# Mutating an antibody Fv against a YacL family protein

The starting design was an antibody Fv modelled against a YacL family protein from Chitinimonas, with its light chain lying across the target's strands and its heavy chain beside a neighbouring loop.

Target: MTRPSYQFELDETGQPHASLAGEIDQVADFLNTDVRRSSERCEEILSAIADIQQGTTPAWSCTGNLYELCLSTQGAAIANVYDETLAPAELTLAELATLVRDWHSLLAS

Starting design: VH: EVQLVESGAEVKKPGASVKVSCKASGYTFTLQLIHWVRQAPGQRLEWMGWILINKGKPKYSQKFQDRVTITRDTSASTAYMELSSLRSEDTAIYYCARLEHYDSDDDDYYRRPSFVYWGQGTLVTVSS VL: QSALTQPASVSGSPGQSITISCTGTSSDVVYFNSVSWFQQHPGKAPKLMLYDVSKRPSGVSSRFSGSKSGNTASLTISGLQAEDEADYYCSSEGRFRRSVFGGGTKLTVL

Predicted structure:
């Protein structure tokens, strides 16, 4: 199954921005508000994904400004920290790794 | 300098309500989460709930959800905790606190050595 | 029953090292990567000593260190001093940014 591509860009002040088909879903919002310009956060997430895929840890999570990111052998979930009635956004670990890697590359440009 | 300043001590009778205020000053954080934590004499710290000052959405612990109401006044940078149907076992010091650590190497938003602050505590005494 | 378990008390002599444990249930393993430690002297608000398991805020002595193994976090105080006598609480962030506190440990310096 082909997932639509997120658009990553820098605005005129150098701030990164993610969108999907001109909109900001929870995944894009997580990148925009919780990861932002933190190369360290990108590296943490990628390292956690690798650890779970290699079997050295069963799970990992962190909480940012608006979202909790939960990683497990079943995948990734991005959940709003203020409203538990909103369904989490779900991705595979591979999908999240690709997005975070691309975001990290944008921050280095 | 960031400070959390709470309202003064209260003496209440069983069945009454109490409303404690917590004014944040010094810095304006974009997302300012204020927790309420109480401590009865000689007892452990108990988390009661939180509110996001700029958004107004509270979250409550299951133990207190039926009796606690947490609100805010954004223009005054103030959070409030109201506990109803008071009992003698509600005698405690009530703290407001900011407990989040932002892990950021971002110059804009999260470059701070620590974001943890506690109010001075408000003693609420419930006695006949 | 607390979701975070601490011993009720520990003691040590001046100059020695002591360790205070904080153990979560198996369900807490997912959220056990952001443990904080607070020191509380009588009549005072808690003071942050460690966050994110092992990080020290500015102004906290390097005598205070932290570690984690499995679902147990530890606070170690080396070079024990009389002013270290206090209550110590661990805390963790659960889902939806709820805070969970351990039951507290009274440290006595003999």

Here H: and L: mark the heavy and light chains, unprefixed residues belong to the target, and numbering runs sequentially along each chain. All structures and binding outcomes came from computational prediction rather than measurement.

In CDR-L1, L:Val30 rested on Ala59, and both it and L:Asn33 hydrogen-bonded with Ser61. In CDR-L3, L:Arg95 formed a salt bridge with Glu68, L:Phe96 lay against Val81 and Glu84, and L:Arg97 stretched along Thr63 and Val81 to the Gly64 backbone. In CDR-H2, H:Trp50 and H:Leu52 met Tyr82, while H:Lys57 and H:Lys59 paired with Asp83 and Glu84.

1. With L:S34Q, predicted affinity rose, and this variant became the incumbent, the design on which further mutations were made. The serine in CDR-L1 had made no lasting contact, whereas glutamine lay against Cys62 and Thr63 and hydrogen-bonded to the Thr63 backbone. Its longer polar side chain probably spanned a gap that serine could not. Elsewhere, CDR-H3 gained bonds to Gln15 and Arg36.

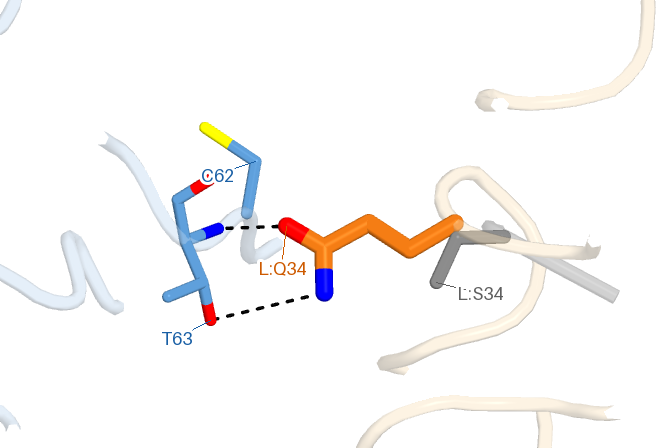
L:S34Q is shown beside Cys62 and Thr63, with the old side chain gray, the new one orange and target residues blue. Each close-up shows one of several predicted models, with close polar atoms joined by dashes; the text follows the consensus of the predictions, so the two can differ.

2. L:R97F was disfavored by the calculation. The arginine had contacted Thr63, Val81 and Tyr82, with hydrogen bonds to Tyr82 and the Gly64 backbone. With phenylalanine, the complex could not be placed reliably. A rigid ring presumably could not replace a flexible chain with a polar tip.

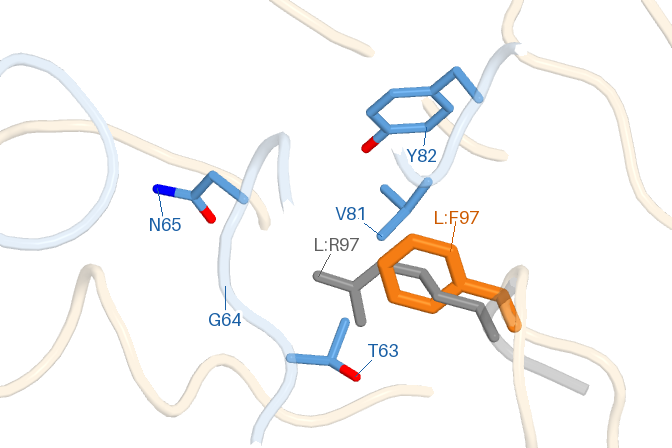
L:R97F is shown with Thr63, Gly64, Asn65, Val81 and Tyr82.

3. For H:K57I/H:S104D/L:Y31R, the predicted effect was strongly negative. H:Lys57 had paired with Asp83, the H:Ser104 backbone had bonded to Arg36, and L:Tyr31 had touched Ser61 and hydrogen-bonded to Glu68. Isoleucine cannot form a salt bridge, but no dependable pose emerged, and the blame could not be assigned to any one mutation.

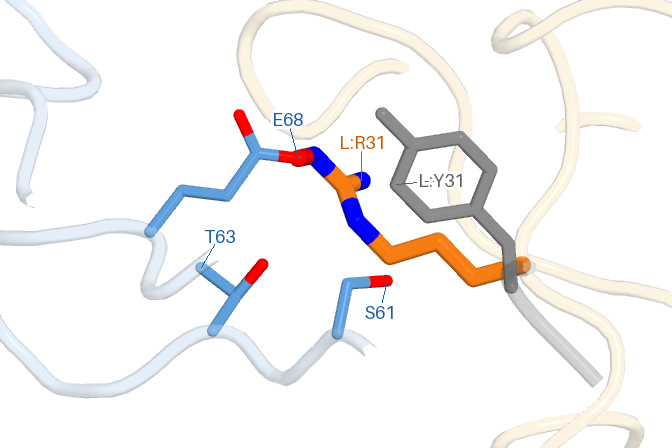
L:Y31R is shown with Ser61, Thr63 and Glu68.

4. Predicted affinity fell with L:N33F/L:R97K. The binding geometry became uncertain. Phenylalanine could not supply the asparagine's hydrogen bond to the Ser61 backbone, and lysine, though still positive, lacked the branched tip with which arginine could link Gly64 and Tyr82. Either change might have been responsible.

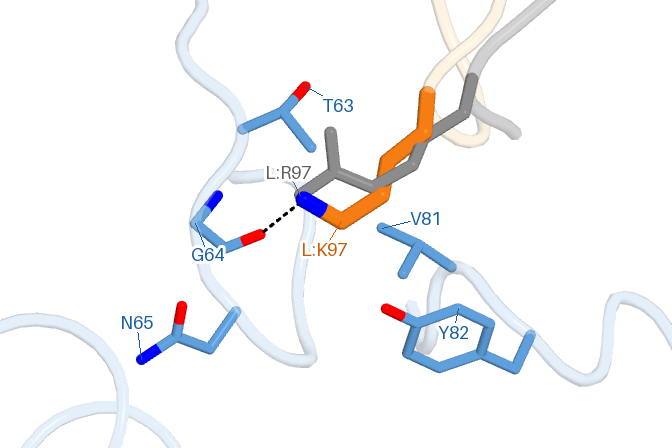
L:R97K is shown with Thr63, Gly64, Asn65, Val81 and Tyr82.

5. H:L99D had a positive predicted effect and joined the incumbent. This CDR-H3 leucine had only grazed Tyr82, and aspartate made no persistent contact, while L:Arg97 lost its bond to Gly64. The contacts did not explain the gain.

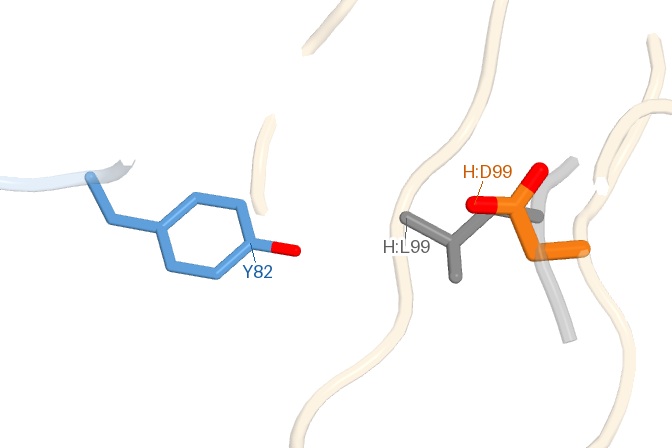
H:L99D is shown with Tyr82.

6. The calculation favored H:P58T/H:Y102F/H:D107E, and all three were carried forward. H:Thr58, like the proline before it, did not engage the target. H:Phe102 gave up the tyrosine's contact with Asn65. H:Asp107 had bonded to Gln15 and formed salt bridges with Arg36 and Arg37, but glutamate merely brushed those arginines. Since contacts thinned, the source of the improvement remained unclear.

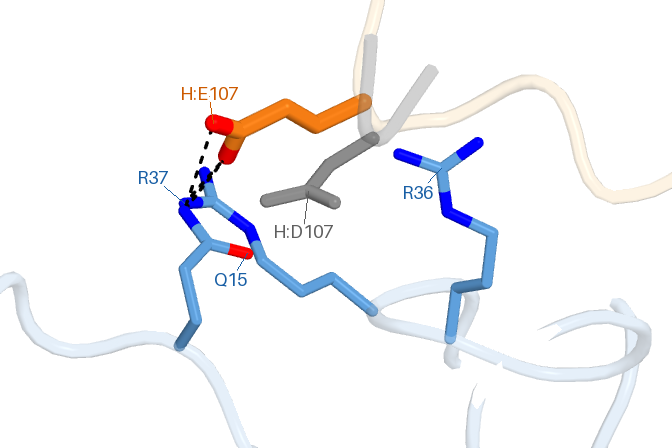
H:D107E is shown with Gln15, Arg36 and Arg37.

7. H:L33R lowered predicted affinity and was dropped. The CDR-H1 leucine had sat against Tyr82, which arginine hardly reached, suggesting that this ring preferred a compact hydrophobic neighbour here. Light-chain contacts also rearranged: L:Tyr31 gained Cys62 and Thr63, while L:Val30 left Ala59.

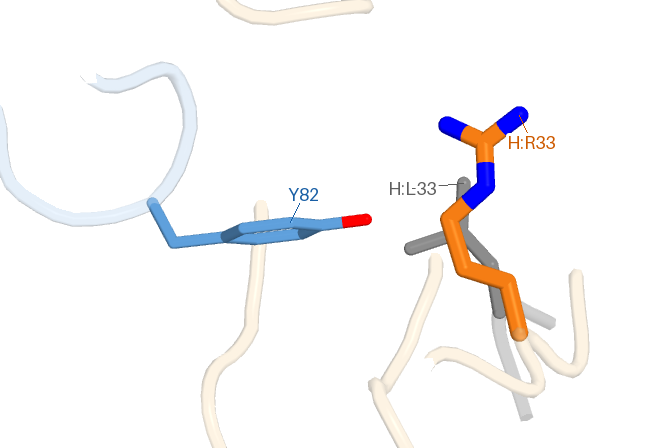
H:L33R is shown with Tyr82.

8. With H:R111K/H:R112G, predicted affinity rose, giving a new incumbent. H:Lys111 stayed against Thr63 and Gly64, and the arginine's hydrogen bond to the Thr63 backbone gave way to one from the lysine's backbone to Asn65. H:Gly112 shed only a faint contact with Asn65. Nearby, H:Asp108 gained a salt bridge to Arg36, and H:Tyr110 lost contacts with Asp34, Arg41 and Asn65. The pair may have let CDR-H3 settle differently, though neither mutation was tested alone.

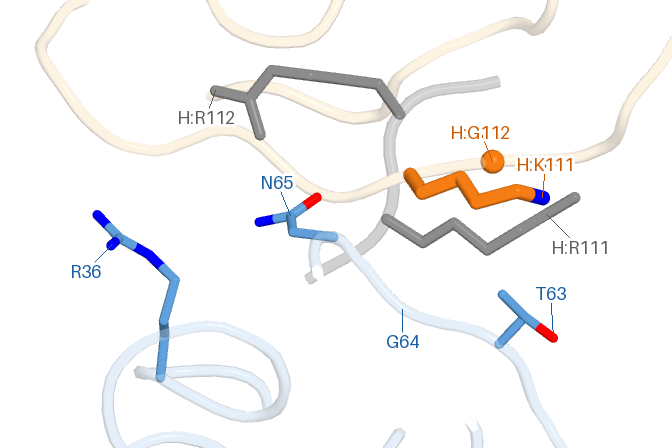
H:R111K/H:R112G is shown with Arg36, Thr63, Gly64 and Asn65.

9. H:K55D left predicted affinity essentially unchanged, so the incumbent stayed. Neither side chain at this CDR-H2 position held the target, which probably explained why a charge reversal was tolerated. Elsewhere, Arg36 exchanged its salt bridge with H:Asp108 for a bond to the H:Tyr109 backbone.

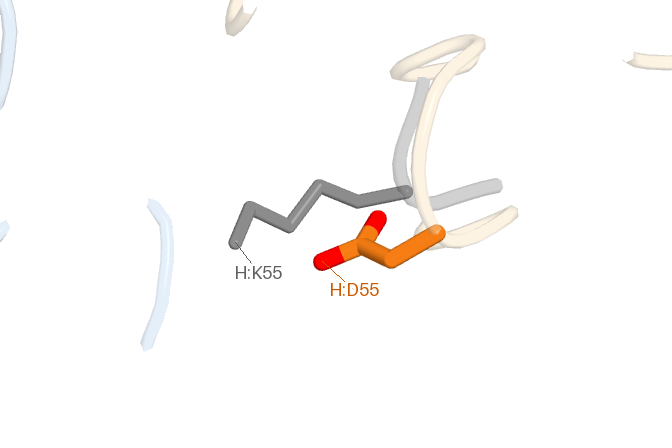
H:K55D is shown with no target residue near enough to draw.

10. The predicted effect of H:S104I/L:F96H was negative. Neither H:Ser104 nor its replacement made a stable contact. L:Phe96 had covered Val81 and Glu84, but histidine kept only Glu84. Losing hydrophobic contact with the valine was a plausible cause, although the heavy-chain mutation could not be excluded.

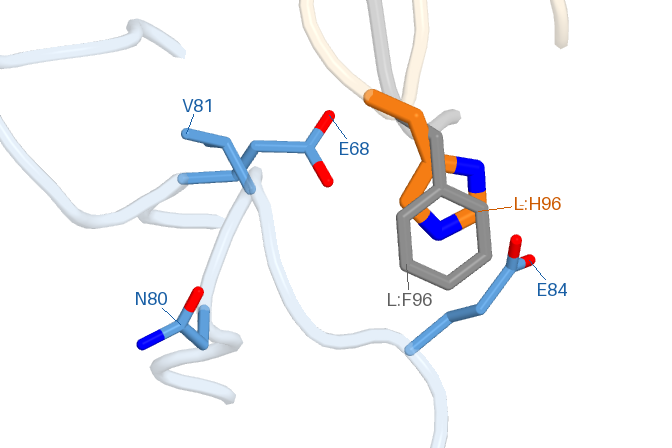
L:F96H is shown with Glu68, Asn80, Val81 and Glu84.

11. Predicted affinity fell sharply with L:V30S/L:Q34V/L:R97W. In the incumbent, L:Val30 touched Ala59 and Cys70, L:Gln34 hydrogen-bonded to Ser61 and Thr63, and L:Arg97 bonded to Tyr82. The variant had no trustworthy placement. Less hydrophobic surface, a missing amide and a bulky indole could each have contributed.

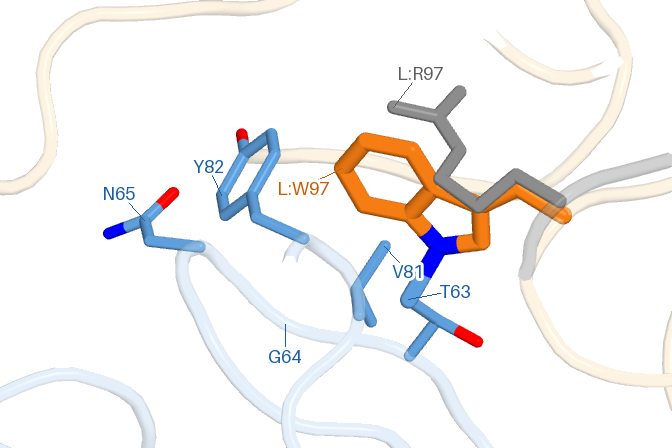
L:R97W is shown with Thr63, Gly64, Asn65, Val81 and Tyr82.

12. L:R97V was strongly disfavored by the calculation. Valine touched Tyr82 but lost the arginine's hydrogen bond to it, along with the contacts to Thr63 and Val81. The Fv shifted, and L:Asn33 lost its hold on Trp60 and Ser61. The arginine's reach apparently helped to position the binder as a whole.

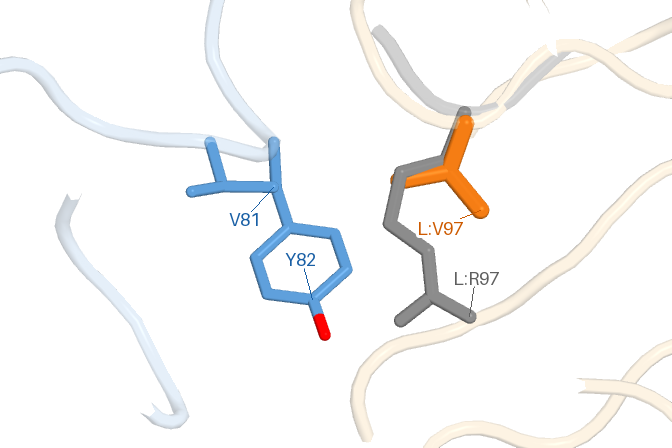
L:R97V is shown with Val81 and Tyr82, the old binder overlaid on the new pose.

13. L:N33D had a large negative predicted effect. Asparagine had rested on Trp60 and hydrogen-bonded to the Ser61 backbone, whereas aspartate only skimmed Ser61 and Cys62 in an altered pose. The two are similar in shape, so the likely problem was replacing a neutral hydrogen-bond donor with a charged group that could only accept.

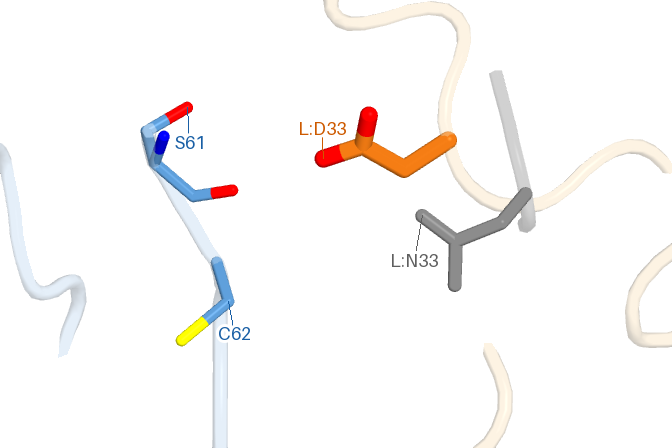
L:N33D is shown with Ser61 and Cys62, the old binder overlaid on the new pose.

14. With H:Y110F/L:R95K/L:R97S, predicted affinity fell steeply. H:Tyr110 had lain against Arg36 and Ser38 and bonded to the Arg37 backbone, L:Arg95 had paired with Glu68, and L:Arg97 had spanned Thr63, Val81 and Tyr82. No reliable complex emerged. Earlier variants made the loss of L:Arg97 a likely contributor, but the other mutations were not isolated.

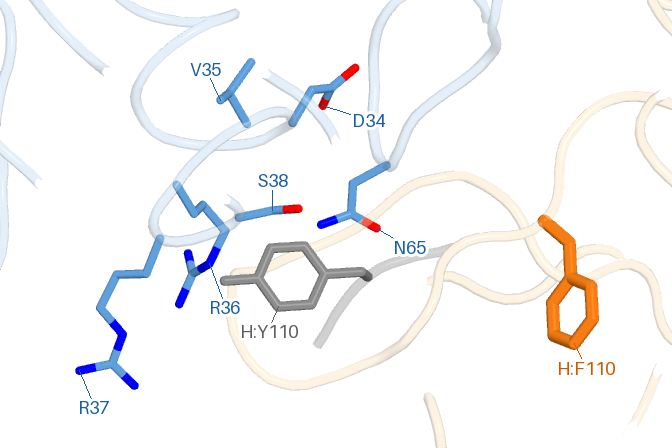
H:Y110F is shown with Asp34 through Ser38 and Asn65, the variant overlaid on the earlier design's pose.

The best design was variant 8, which carried L:S34Q together with H:P58T/H:L99D/H:Y102F/H:D107E/H:R111K/H:R112G. The calculation strongly favored it over the start, although confidence in its modelled interface was only moderate.

Final design: VH: EVQLVESGAEVKKPGASVKVSCKASGYTFTLQLIHWVRQAPGQRLEWMGWILINKGKTKYSQKFQDRVTITRDTSASTAYMELSSLRSEDTAIYYCARDEHFDSDDEDYYKGPSFVYWGQGTLVTVSS VL: QSALTQPASVSGSPGQSITISCTGTSSDVVYFNQVSWFQQHPGKAPKLMLYDVSKRPSGVSSRFSGSKSGNTASLTISGLQAEDEADYYCSSEGRFRRSVFGGGTKLTVL

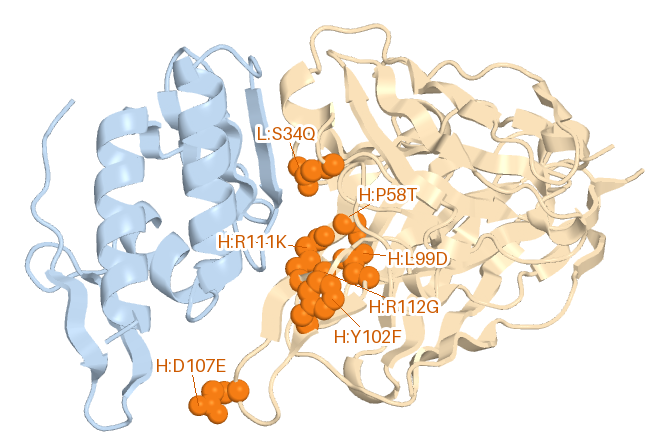
The whole final complex is shown with the target pale blue, the binder pale orange and side chains that differ from the start as orange spheres.

So what did this target want? The predictions favored neutral amides along the strand from Trp60 to Thr63, supplied by L:Asn33 and L:Gln34, and the long, hydrogen-bonding L:Arg97 across Thr63, Val81 and Tyr82. They also favored hydrophobic partners for Val81 and Tyr82, as the results at L:Phe96 and H:Leu33 suggested, with H:Trp50 and H:Leu52 retained beside the tyrosine.

Around this core, the favored model placed CDR-H3 against Arg36 to Ser38 and Thr63 to Asn65. It also matched charges, though these pairs were not tested individually: H:Asp108 with Arg36, L:Lys55 with Glu44, L:Arg95 with Glu68 and H:Lys59 with Glu84. CDR-H3 offered the most room for change. The predictions argued against an acid in place of L:Asn33, an arginine in place of H:Leu33 and, most consistently, replacing L:Arg97.